# Side-chain replacements in a minibinder against superoxide dismutase

The site on this superoxide dismutase from Pseudomonadota poses a mixed chemical problem. Leucines, alanines, a proline and a phenylalanine offer nonpolar surface, but they lie among glutamate, asparagine and glutamine side chains. A binder must cover the former without stranding the latter away from water or a hydrogen-bonding partner. All structures and binding changes described here come from computed models of the interface, not from measurement.

Target sequence: MRILCLDIPAPGASLEKYAPHLNAEALHAWGLYKSGFIRDIYFRQDRPGVAIFLECDSVDEAMSVMAEFPLAKAGLLSFECIPLGSFINWENLFAAEFKNKE

Starting binder, 70 residues: HESPAEREARYRRIVDEVFESTKDLVREFLGEDASDAVVRLNIYANVYAVAGDLEMARKYTRLVREALRQ

This is the structural model for those sequences.
Amino acid sequence: MRILCLDIPAPGASLEKYAPHLNAEALHAWGLYKSGFIRDIYFRQDRPGVAIFLECDSVDEAMSVMAEFPLAKAGLLSFECIPLGSFINWENLFAAEFKNKE
Amino acid sequence: HESPAEREARYRRIVDEVFESTKDLVREFLGEDASDAVVRLNIYANVYAVAGDLEMARKYTRLVREALRQ
């Protein structure tokens, strides 16, 4: 299933506290990207943070795997994991177009 | 409210503070012969990126790449 993960900074988190972990964080994300667990990752432009798109079996798996990131292990952030489904309204929108072929 | 000059000074302090604890991991990516100056440029790129300033992050990334070609 596709899952959207958004970082939630812990109280008292700061760029100064993040900085020692940033190279390890990127390396960890690379491993997950290379294995196919992370499909896409983006820096948010509305505030400091990330949007990460996963492909995995459940929200519970996503939460367990994301908790292993260096910043999460340091207690500096957690992740909100949101399961996503396909937008079926495209199929519904054009369903009548195919009806007349039969 | 932080001016661009105040931000640069703050990020310089961050890079200075984390350099010794971070340099060996950075050299794993860049090469063991990467100078201290190049390592610092890479840390700047990471700090600006996480802060959401992708323009400055790309600037420092280009500087790292140019320095490694030499």
């Amino acid at each position: 299933m596709r899952i959207l993960c958004l970082d939630i900074p812990a109280p008292g988190a700061s760029l100064e506290k993040y900085a020692p972990h940033l190279n390890a964080e990127a390396l960890h994300a690379w491993g997950l990207y290379k294995s196919g667990f992370i499909r896409d990752i983006y820096f948010r432009q509305d505030r400091p943070g990330v949007a990460i798109f996963l492909e995995c079996d459940s929200v519970d798996e996503a939460m367990s795997v994301m908790a292993e990131f260096p910043l999460a292990k340091a207690g500096l952030l957690s992740f909100e994991c949101i399961p996503l489904g396909s937008f079926i309204n495209w199929e519904n929108l054009f369903a009548a177009e195919f009806k007349n072929k039969e | 409210h932080e001016s661009p000059a105040e931000r640069e000074a703050r990020y310089r302090r961050i890079v200075d503070e984390v350099f010794e604890s971070t340099k060996d991991l950075v050299r794993e990516f860049l090469g063991e012969d990467a100078s201290d100056a190049v390592v610092r440029l890479n840390i700047y790129a990471n700090v600006y990126a996480v802060a959401g300033d992708l323009e400055m992050a790309r600037k420092y990334t280009r500087l790292v790449r140019e320095a490694l070609r030499q």

The site comprises a helical stretch from target Leu15 to Leu27, the strand residue Phe43, and the loop residues Arg44, Gln45 and Pro48. Binder helices 1 and 2 cover most of it, while helix 3 reaches target Phe43 and Gln45. Each mutant is made from and compared with the current lead, initially the starting binder. Replacements always refer to the binder.

## 1. p.Tyr11Lys

Due to p.Tyr11Lys, the predicted interaction is undermined. Tyr11 in helix 1 rests against target Leu15, whereas lysine finds no stable contact. A flexible, charged chain is probably a poorer cover for leucine than an aromatic ring. Binder Ala51 picks up target Leu15, but packing on target Phe43 and Gln45 thins. Tyr11 stays.

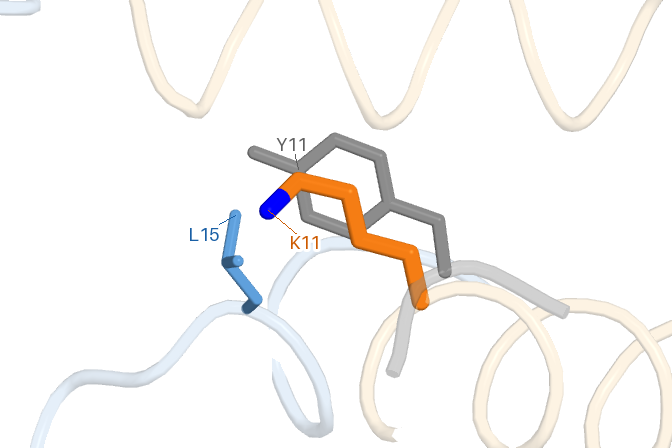
The p.Tyr11Lys site beside target Leu15, with the old side chain in gray, the new one in orange and the target in blue. These views use one predicted model apiece and draw its polar contacts as dashes; the text counts only contacts that most of the models share.

## 2. p.Thr22Asn and p.Leu54Phe

The predicted binding change for p.Thr22Asn with p.Leu54Phe is a large increase. In helix 1, Thr22 only grazes target Pro20 and Asn23, while the asparagine amide hydrogen-bonds to the Pro20 backbone. In helix 3, Phe54 keeps leucine's partners, target Phe43 and Gln45, and offers them a broader, flatter face. Either replacement could account for the gain, and both enter the current lead.

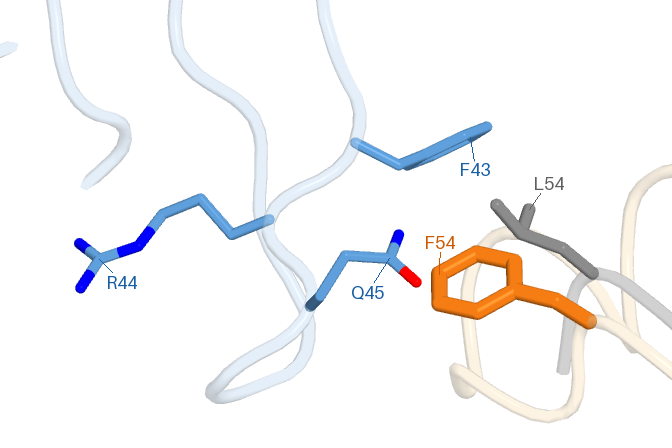
The p.Leu54Phe replacement with target Phe43, Arg44 and Gln45.

## 3. p.Leu25Asp

The p.Leu25Asp mutant, set against the current lead, is a weaker predicted binder. Leu25 in helix 1 lies on target Asn23 and Ala24, but the short, charged aspartate holds neither and probably prefers water. Binder Asn22 also trades its hydrogen bond for simple packing on target Pro20. Leucine is kept.

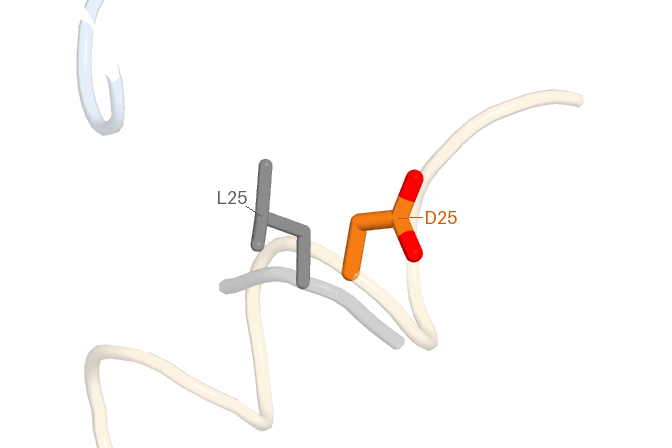
The p.Leu25Asp site, with the old binder laid onto the new pose and no target residue near enough to draw.

## 4. p.Val47Ile and p.Phe54Leu

Due to p.Val47Ile and p.Phe54Leu, the modelled interaction is weakened. Ile47 in helix 2 meets target Leu15 just as valine does. Leu54 retains target Gln45 but loses Phe43, which suggests a benefit from the ring, although the accompanying isoleucine may share the blame. Neither is adopted.

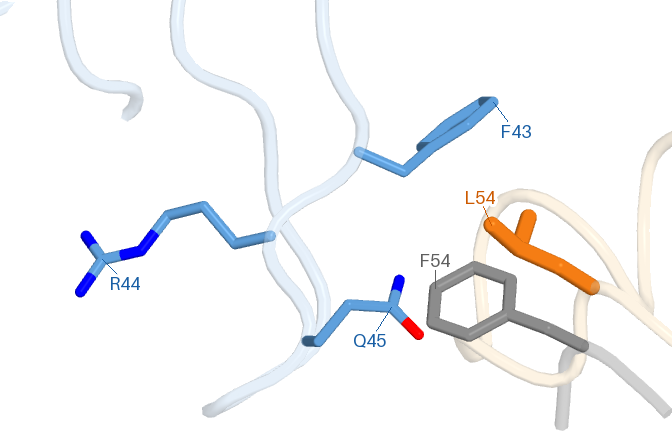
The p.Phe54Leu replacement with target Phe43, Arg44 and Gln45.

## 5. p.Phe54Glu

For p.Phe54Glu, the computed change in binding is a large decrease. Glutamate gives up the packing on target Phe43 and Gln45, plausibly because a carboxylate is costly to bury against an aromatic ring. The disruption extends to helix 1, where the Arg10 salt bridge to target Glu16 and the Asn22 hydrogen bond both disappear. Phe54 remains.

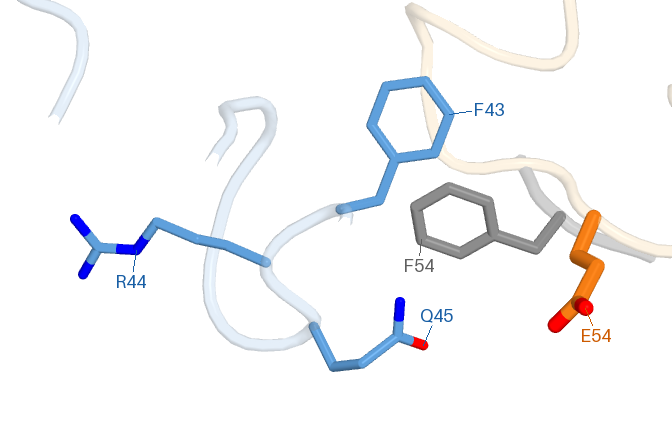
The p.Phe54Glu replacement with target Phe43, Arg44 and Gln45.

## 6. p.Ala51Gly and p.Phe54Tyr

The mutant with p.Ala51Gly and p.Phe54Tyr is expected to bind more weakly than the current lead. Tyr54 preserves the ring's packing and adds a hydrogen bond to the target Arg44 backbone, while position 51 only brushes target Leu15 and Pro48 with either residue. These contacts do not explain the loss. Glycine may loosen helix 2, or the hydroxyl may be costly to remove from water. Both are dropped.

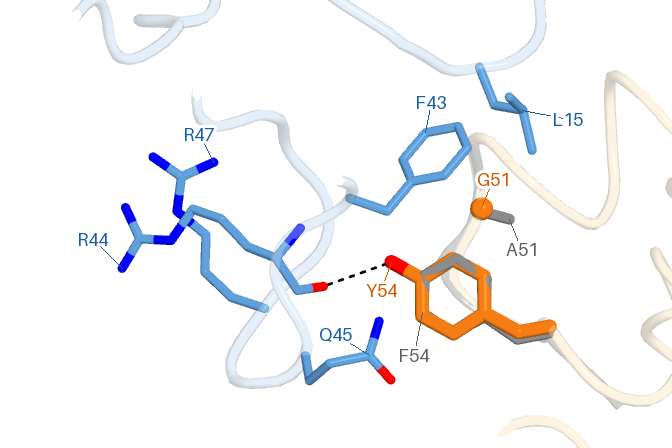
The p.Phe54Tyr and p.Ala51Gly replacements with target Leu15, Phe43, Arg44, Gln45 and Arg47.

## 7. p.Val50Ala

With p.Val50Ala, the predicted interaction is reinforced. Val50 in helix 2 touches target Leu15, Tyr18, Leu22 and Phe43, whereas alanine packs only on Leu22. Binder Leu25, however, now reaches target Leu27. Removing a branched side chain may let the helices settle more comfortably, and alanine also favors helical structure. Ala50 joins the current lead.

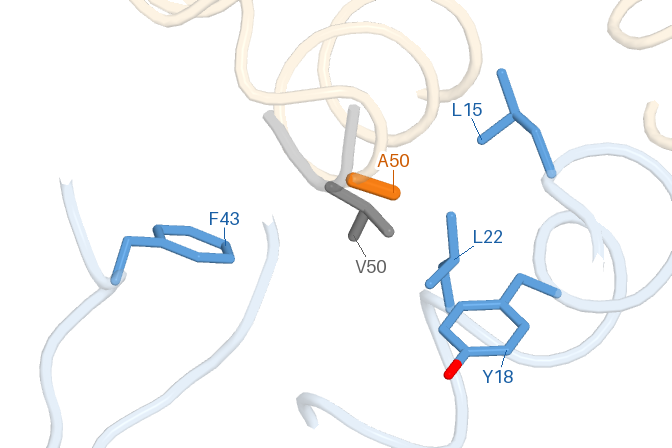
The p.Val50Ala replacement with target Leu15, Tyr18, Leu22 and Phe43.

## 8. p.Val47Glu

The modelled effect of p.Val47Glu on binding is a large decrease. The side chain leaves target Leu15 for Ala19, and neither can compensate its charge. Binder Val18 loses target Pro20 and binder Asn46 loses target Leu22, despite new contacts around target Asn23. This patch appears to need a nonpolar partner, and valine stays.

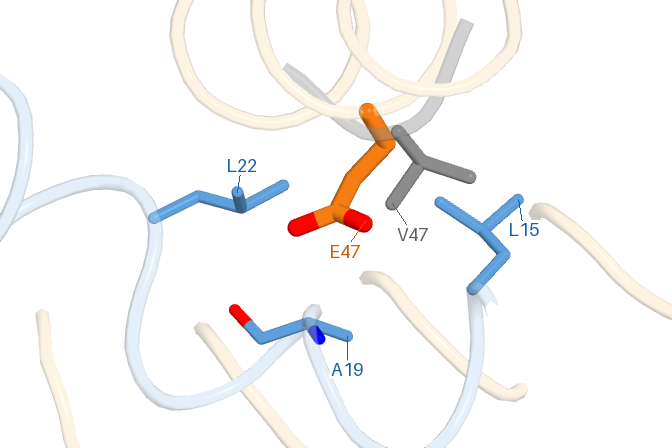
The p.Val47Glu replacement with target Leu15, Ala19 and Leu22.

## 9. p.Asn42Tyr and p.Val47Ile

Carrying p.Asn42Tyr and p.Val47Ile, this mutant is a weaker predicted binder than the current lead. In helix 2, tyrosine forfeits the hydrogen bond from Asn42 to target Asn23, although binder Asn22 forms one instead. Ile47 extends from target Leu15 to Ala19. Isoleucine now features in both this loss and mutant 4, but never alone, so its role is uncertain. The pair is discarded.

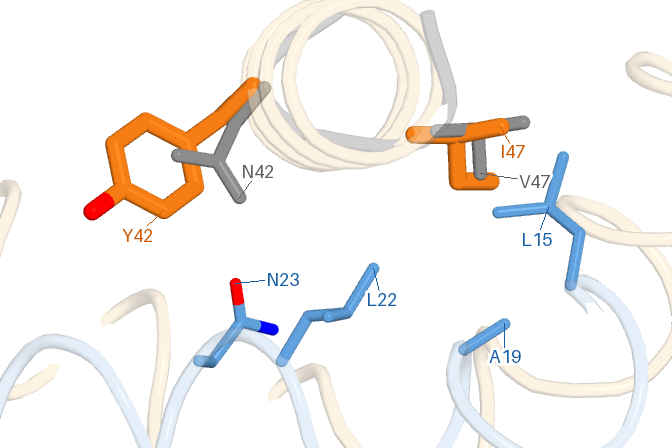
The p.Val47Ile and p.Asn42Tyr replacements with target Leu15, Ala19, Leu22 and Asn23.

## 10. p.Arg10Tyr and p.Ala50Gly

Due to p.Arg10Tyr and p.Ala50Gly, the computed interaction is undermined. Tyr10 in helix 1 packs against target Glu16 and hydrogen-bonds to it, but lacks arginine's complementary charge. Gly50 has no methyl group to rest on target Leu22, and binder Asn46 loses that leucine too. Either replacement could be costly, and neither is kept.

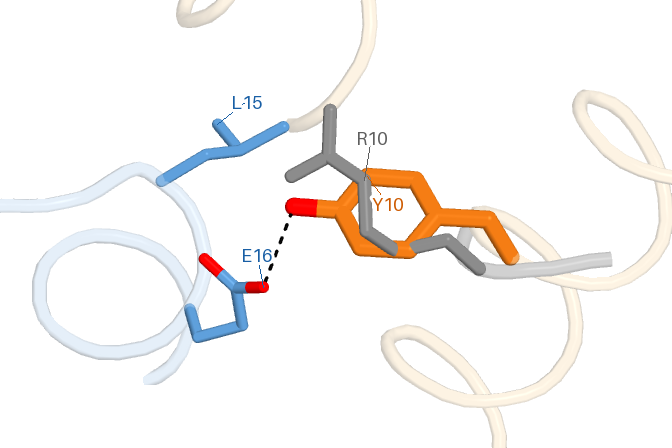
The p.Arg10Tyr replacement with target Leu15 and Glu16.

## 11. p.Val18Phe

The predicted binding change for p.Val18Phe is a steep decrease. Phenylalanine in helix 1 packs on target Ala19 and Pro20, as valine does, but binder Asn22 loses its backbone hydrogen bond and binder Phe29 leaves target Asn23. The larger ring probably props the helix away from the surface. Val18 is retained.

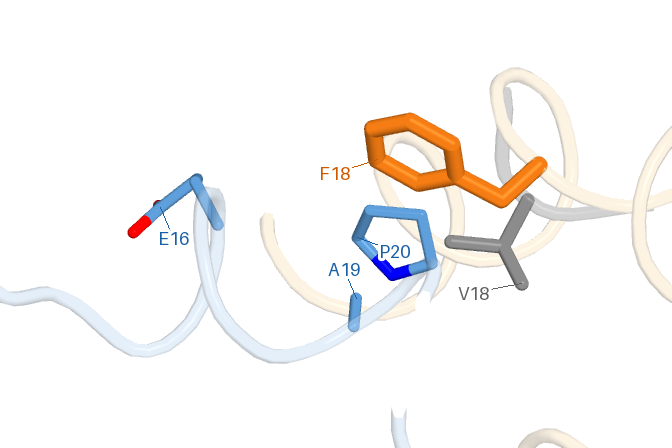
The p.Val18Phe replacement with target Glu16, Ala19 and Pro20.

## 12. p.Arg10Val

Set against the current lead, the p.Arg10Val mutant is predicted to bind more weakly. Valine is short and uncharged, so the salt bridge to target Glu16 vanishes with nothing in its place. Other contacts are unchanged, which points to the charge pair itself as useful. Arg10 stays.

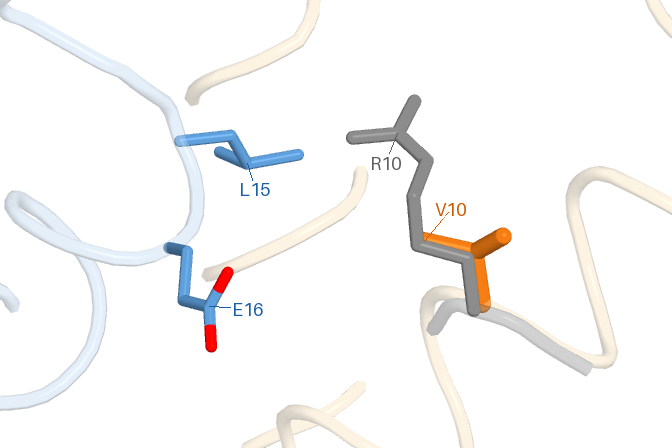
The p.Arg10Val replacement with target Leu15 and Glu16.

## 13. p.Val26Tyr and p.Ala50Trp

Due to p.Val26Tyr and p.Ala50Trp, the modelled interaction is severely undermined. Tyr26 in helix 1 packs on target Asn23, which valine only skims, and Trp50 spreads over target Tyr18, Leu22, Phe43, Val50 and Leu71. Yet binder Leu25 loses all its partners. One or both rings may wedge the surfaces apart, and neither is adopted.

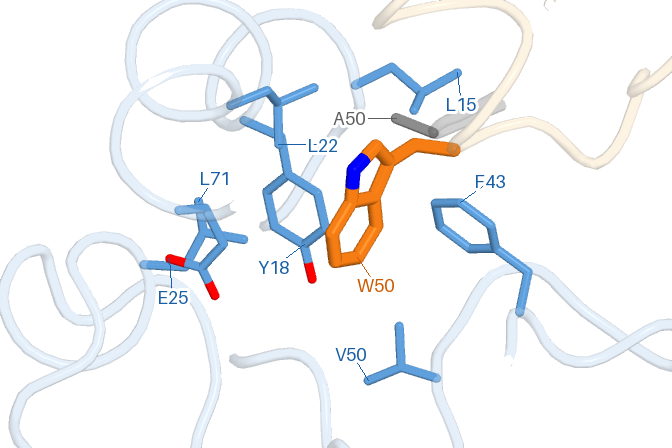
The p.Ala50Trp replacement with target Leu15, Tyr18, Leu22, Glu25, Phe43, Val50 and Leu71.

## 14. p.Asn42Ile

For p.Asn42Ile, the computed change in binding is essentially none. Isoleucine cannot hydrogen-bond to target Asn23, and binder Leu25 and Phe29 slip off target Leu27. Binder Asn22 gains a bond to target Asn23, which may compensate. The Asn42 bond thus seems dispensable and is unlikely by itself to explain mutant 9. The current lead stands.

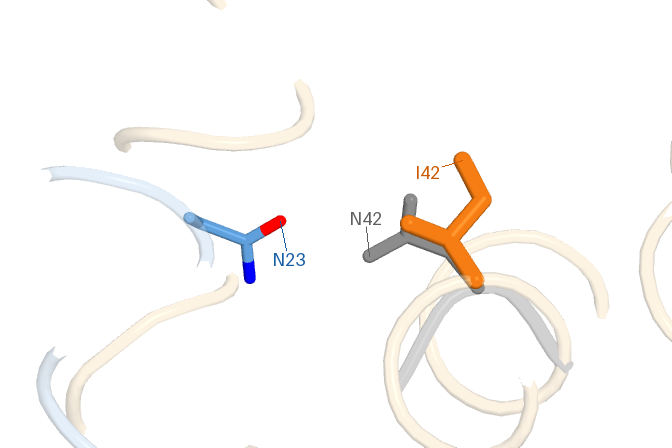
The p.Asn42Ile replacement with target Asn23.

## 15. p.Ile14Lys and p.Val18Tyr

The mutant with p.Ile14Lys and p.Val18Tyr is a far weaker predicted binder than the current lead. Ile14 ordinarily lies on target Leu15 and Glu16, and Val18 on target Ala19 and Pro20. The mutant yields no reliable bound arrangement, so its contacts cannot be interpreted. Bulk at position 18 would fit mutant 11, but charge beside target Leu15 may also matter. Both are rejected.

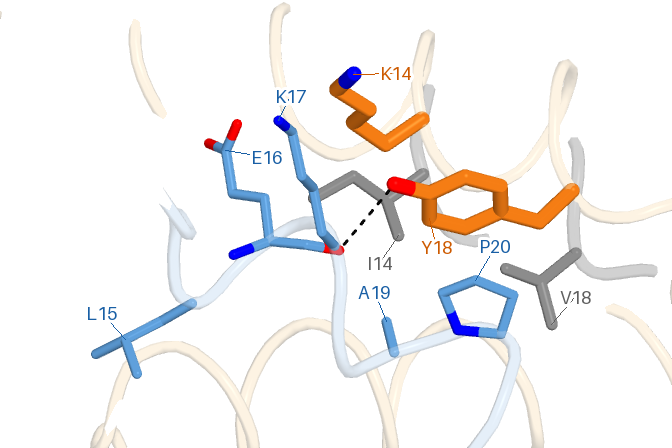
The p.Val18Tyr and p.Ile14Lys replacements with target Leu15, Glu16, Lys17, Ala19 and Pro20.

## 16. p.Leu25Ile

With p.Leu25Ile, the predicted interaction is weakened. Isoleucine keeps target Asn23 and Ala24 but misses Leu27, and binder Phe29 loses target Asn23. Because these isomers branch at different points, the position appears to depend on shape as well as nonpolar character. Leu25 remains.

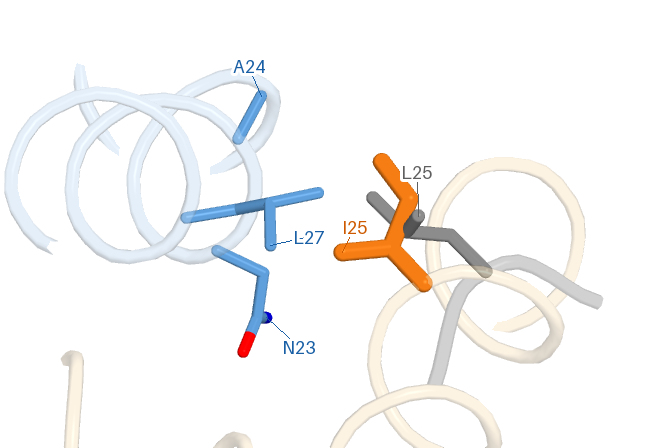
The p.Leu25Ile replacement with target Asn23, Ala24 and Leu27.

## 17. p.Asn22Trp

The expected binding change for p.Asn22Trp is a large decrease. Tryptophan hydrogen-bonds to the backbone of target Ala19 instead of Pro20 and packs on target Leu22 and Asn23. Meanwhile binder Leu25, Phe29 and Asn46 lose target Ala24, Asn23 and Leu22, respectively. The indole seems to crowd out its neighbors, and asparagine is kept.

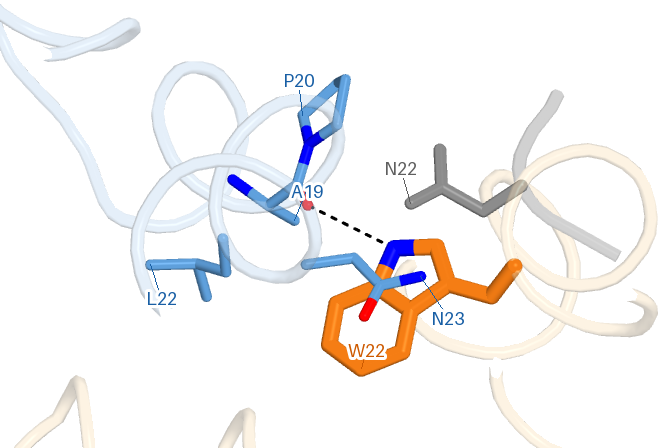
The p.Asn22Trp replacement with target Ala19, Pro20, Leu22 and Asn23.

## 18. p.Ala49Trp and p.Ala50Phe

The mutant bearing p.Ala49Trp and p.Ala50Phe is predicted to bind far more weakly than the current lead. Trp49 in helix 2 extends from target Phe43 to Leu22, Pro48 and Gly49, while Phe50 abandons target Leu22 for Ser14, Leu15 and Tyr18. Binder Phe54 loses target Phe43, and binder Leu25 loses target Asn23. The added bulk probably displaces better-fitting contacts, though the two effects cannot be separated. Both alanines stay.

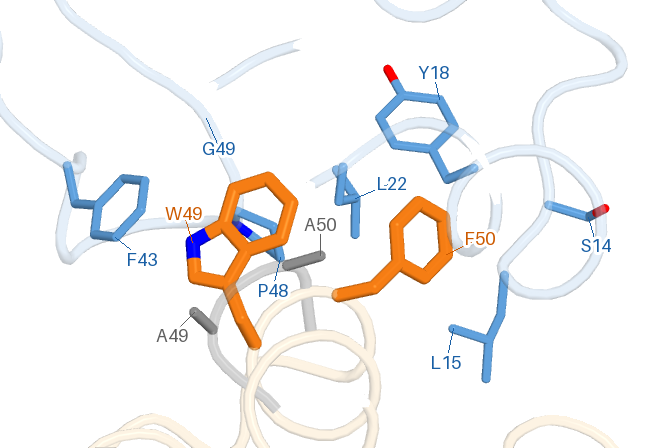
The p.Ala50Phe and p.Ala49Trp replacements with target Ser14, Leu15, Tyr18, Leu22, Phe43, Pro48 and Gly49.

## The resulting design

The best design is mutant 7, which carries p.Thr22Asn, p.Val50Ala and p.Leu54Phe. It has a confidently modelled interface and is predicted to bind far better than the starting binder.

Final sequence: HESPAEREARYRRIVDEVFESNKDLVREFLGEDASDAVVRLNIYANVYAAAGDFEMARKYTRLVREALRQ

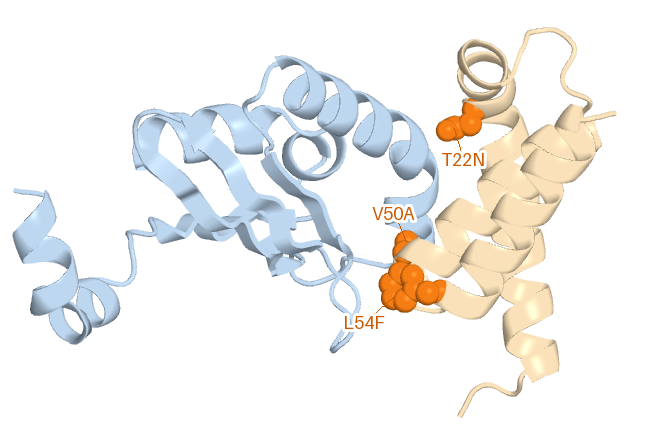
The whole final complex, with the target in pale blue, the binder in pale orange and side chains that differ from the start as orange spheres.

## What this target wants from a binder

The predictions favor close-fitting nonpolar cover. Binder Tyr11, Ile14 and Val47 surround target Leu15, compact Val18 sits on target Ala19 and Pro20, and Leu25 and Phe29 reach target Leu27. Binder Ala49 and Phe54 meet target Phe43, while alanine at position 50 suits target Leu22 better than valine does.

The favored polar contacts are a salt bridge from binder Arg10 to target Glu16 and a hydrogen bond from the modest amide of Asn22 to the target Pro20 backbone. Binder Asn46 also bonds to target Asn23 but is never varied, whereas position 42 tolerates isoleucine.

The models argue against lysine at binder position 11, acids at 25, 47 and 54, and large rings at 18 and 22. Rings at 26, 49 and 50 are also suspect, though tested only in pairs. On this surface, a side chain that touches more of the target often appears to cost its neighbors their fit.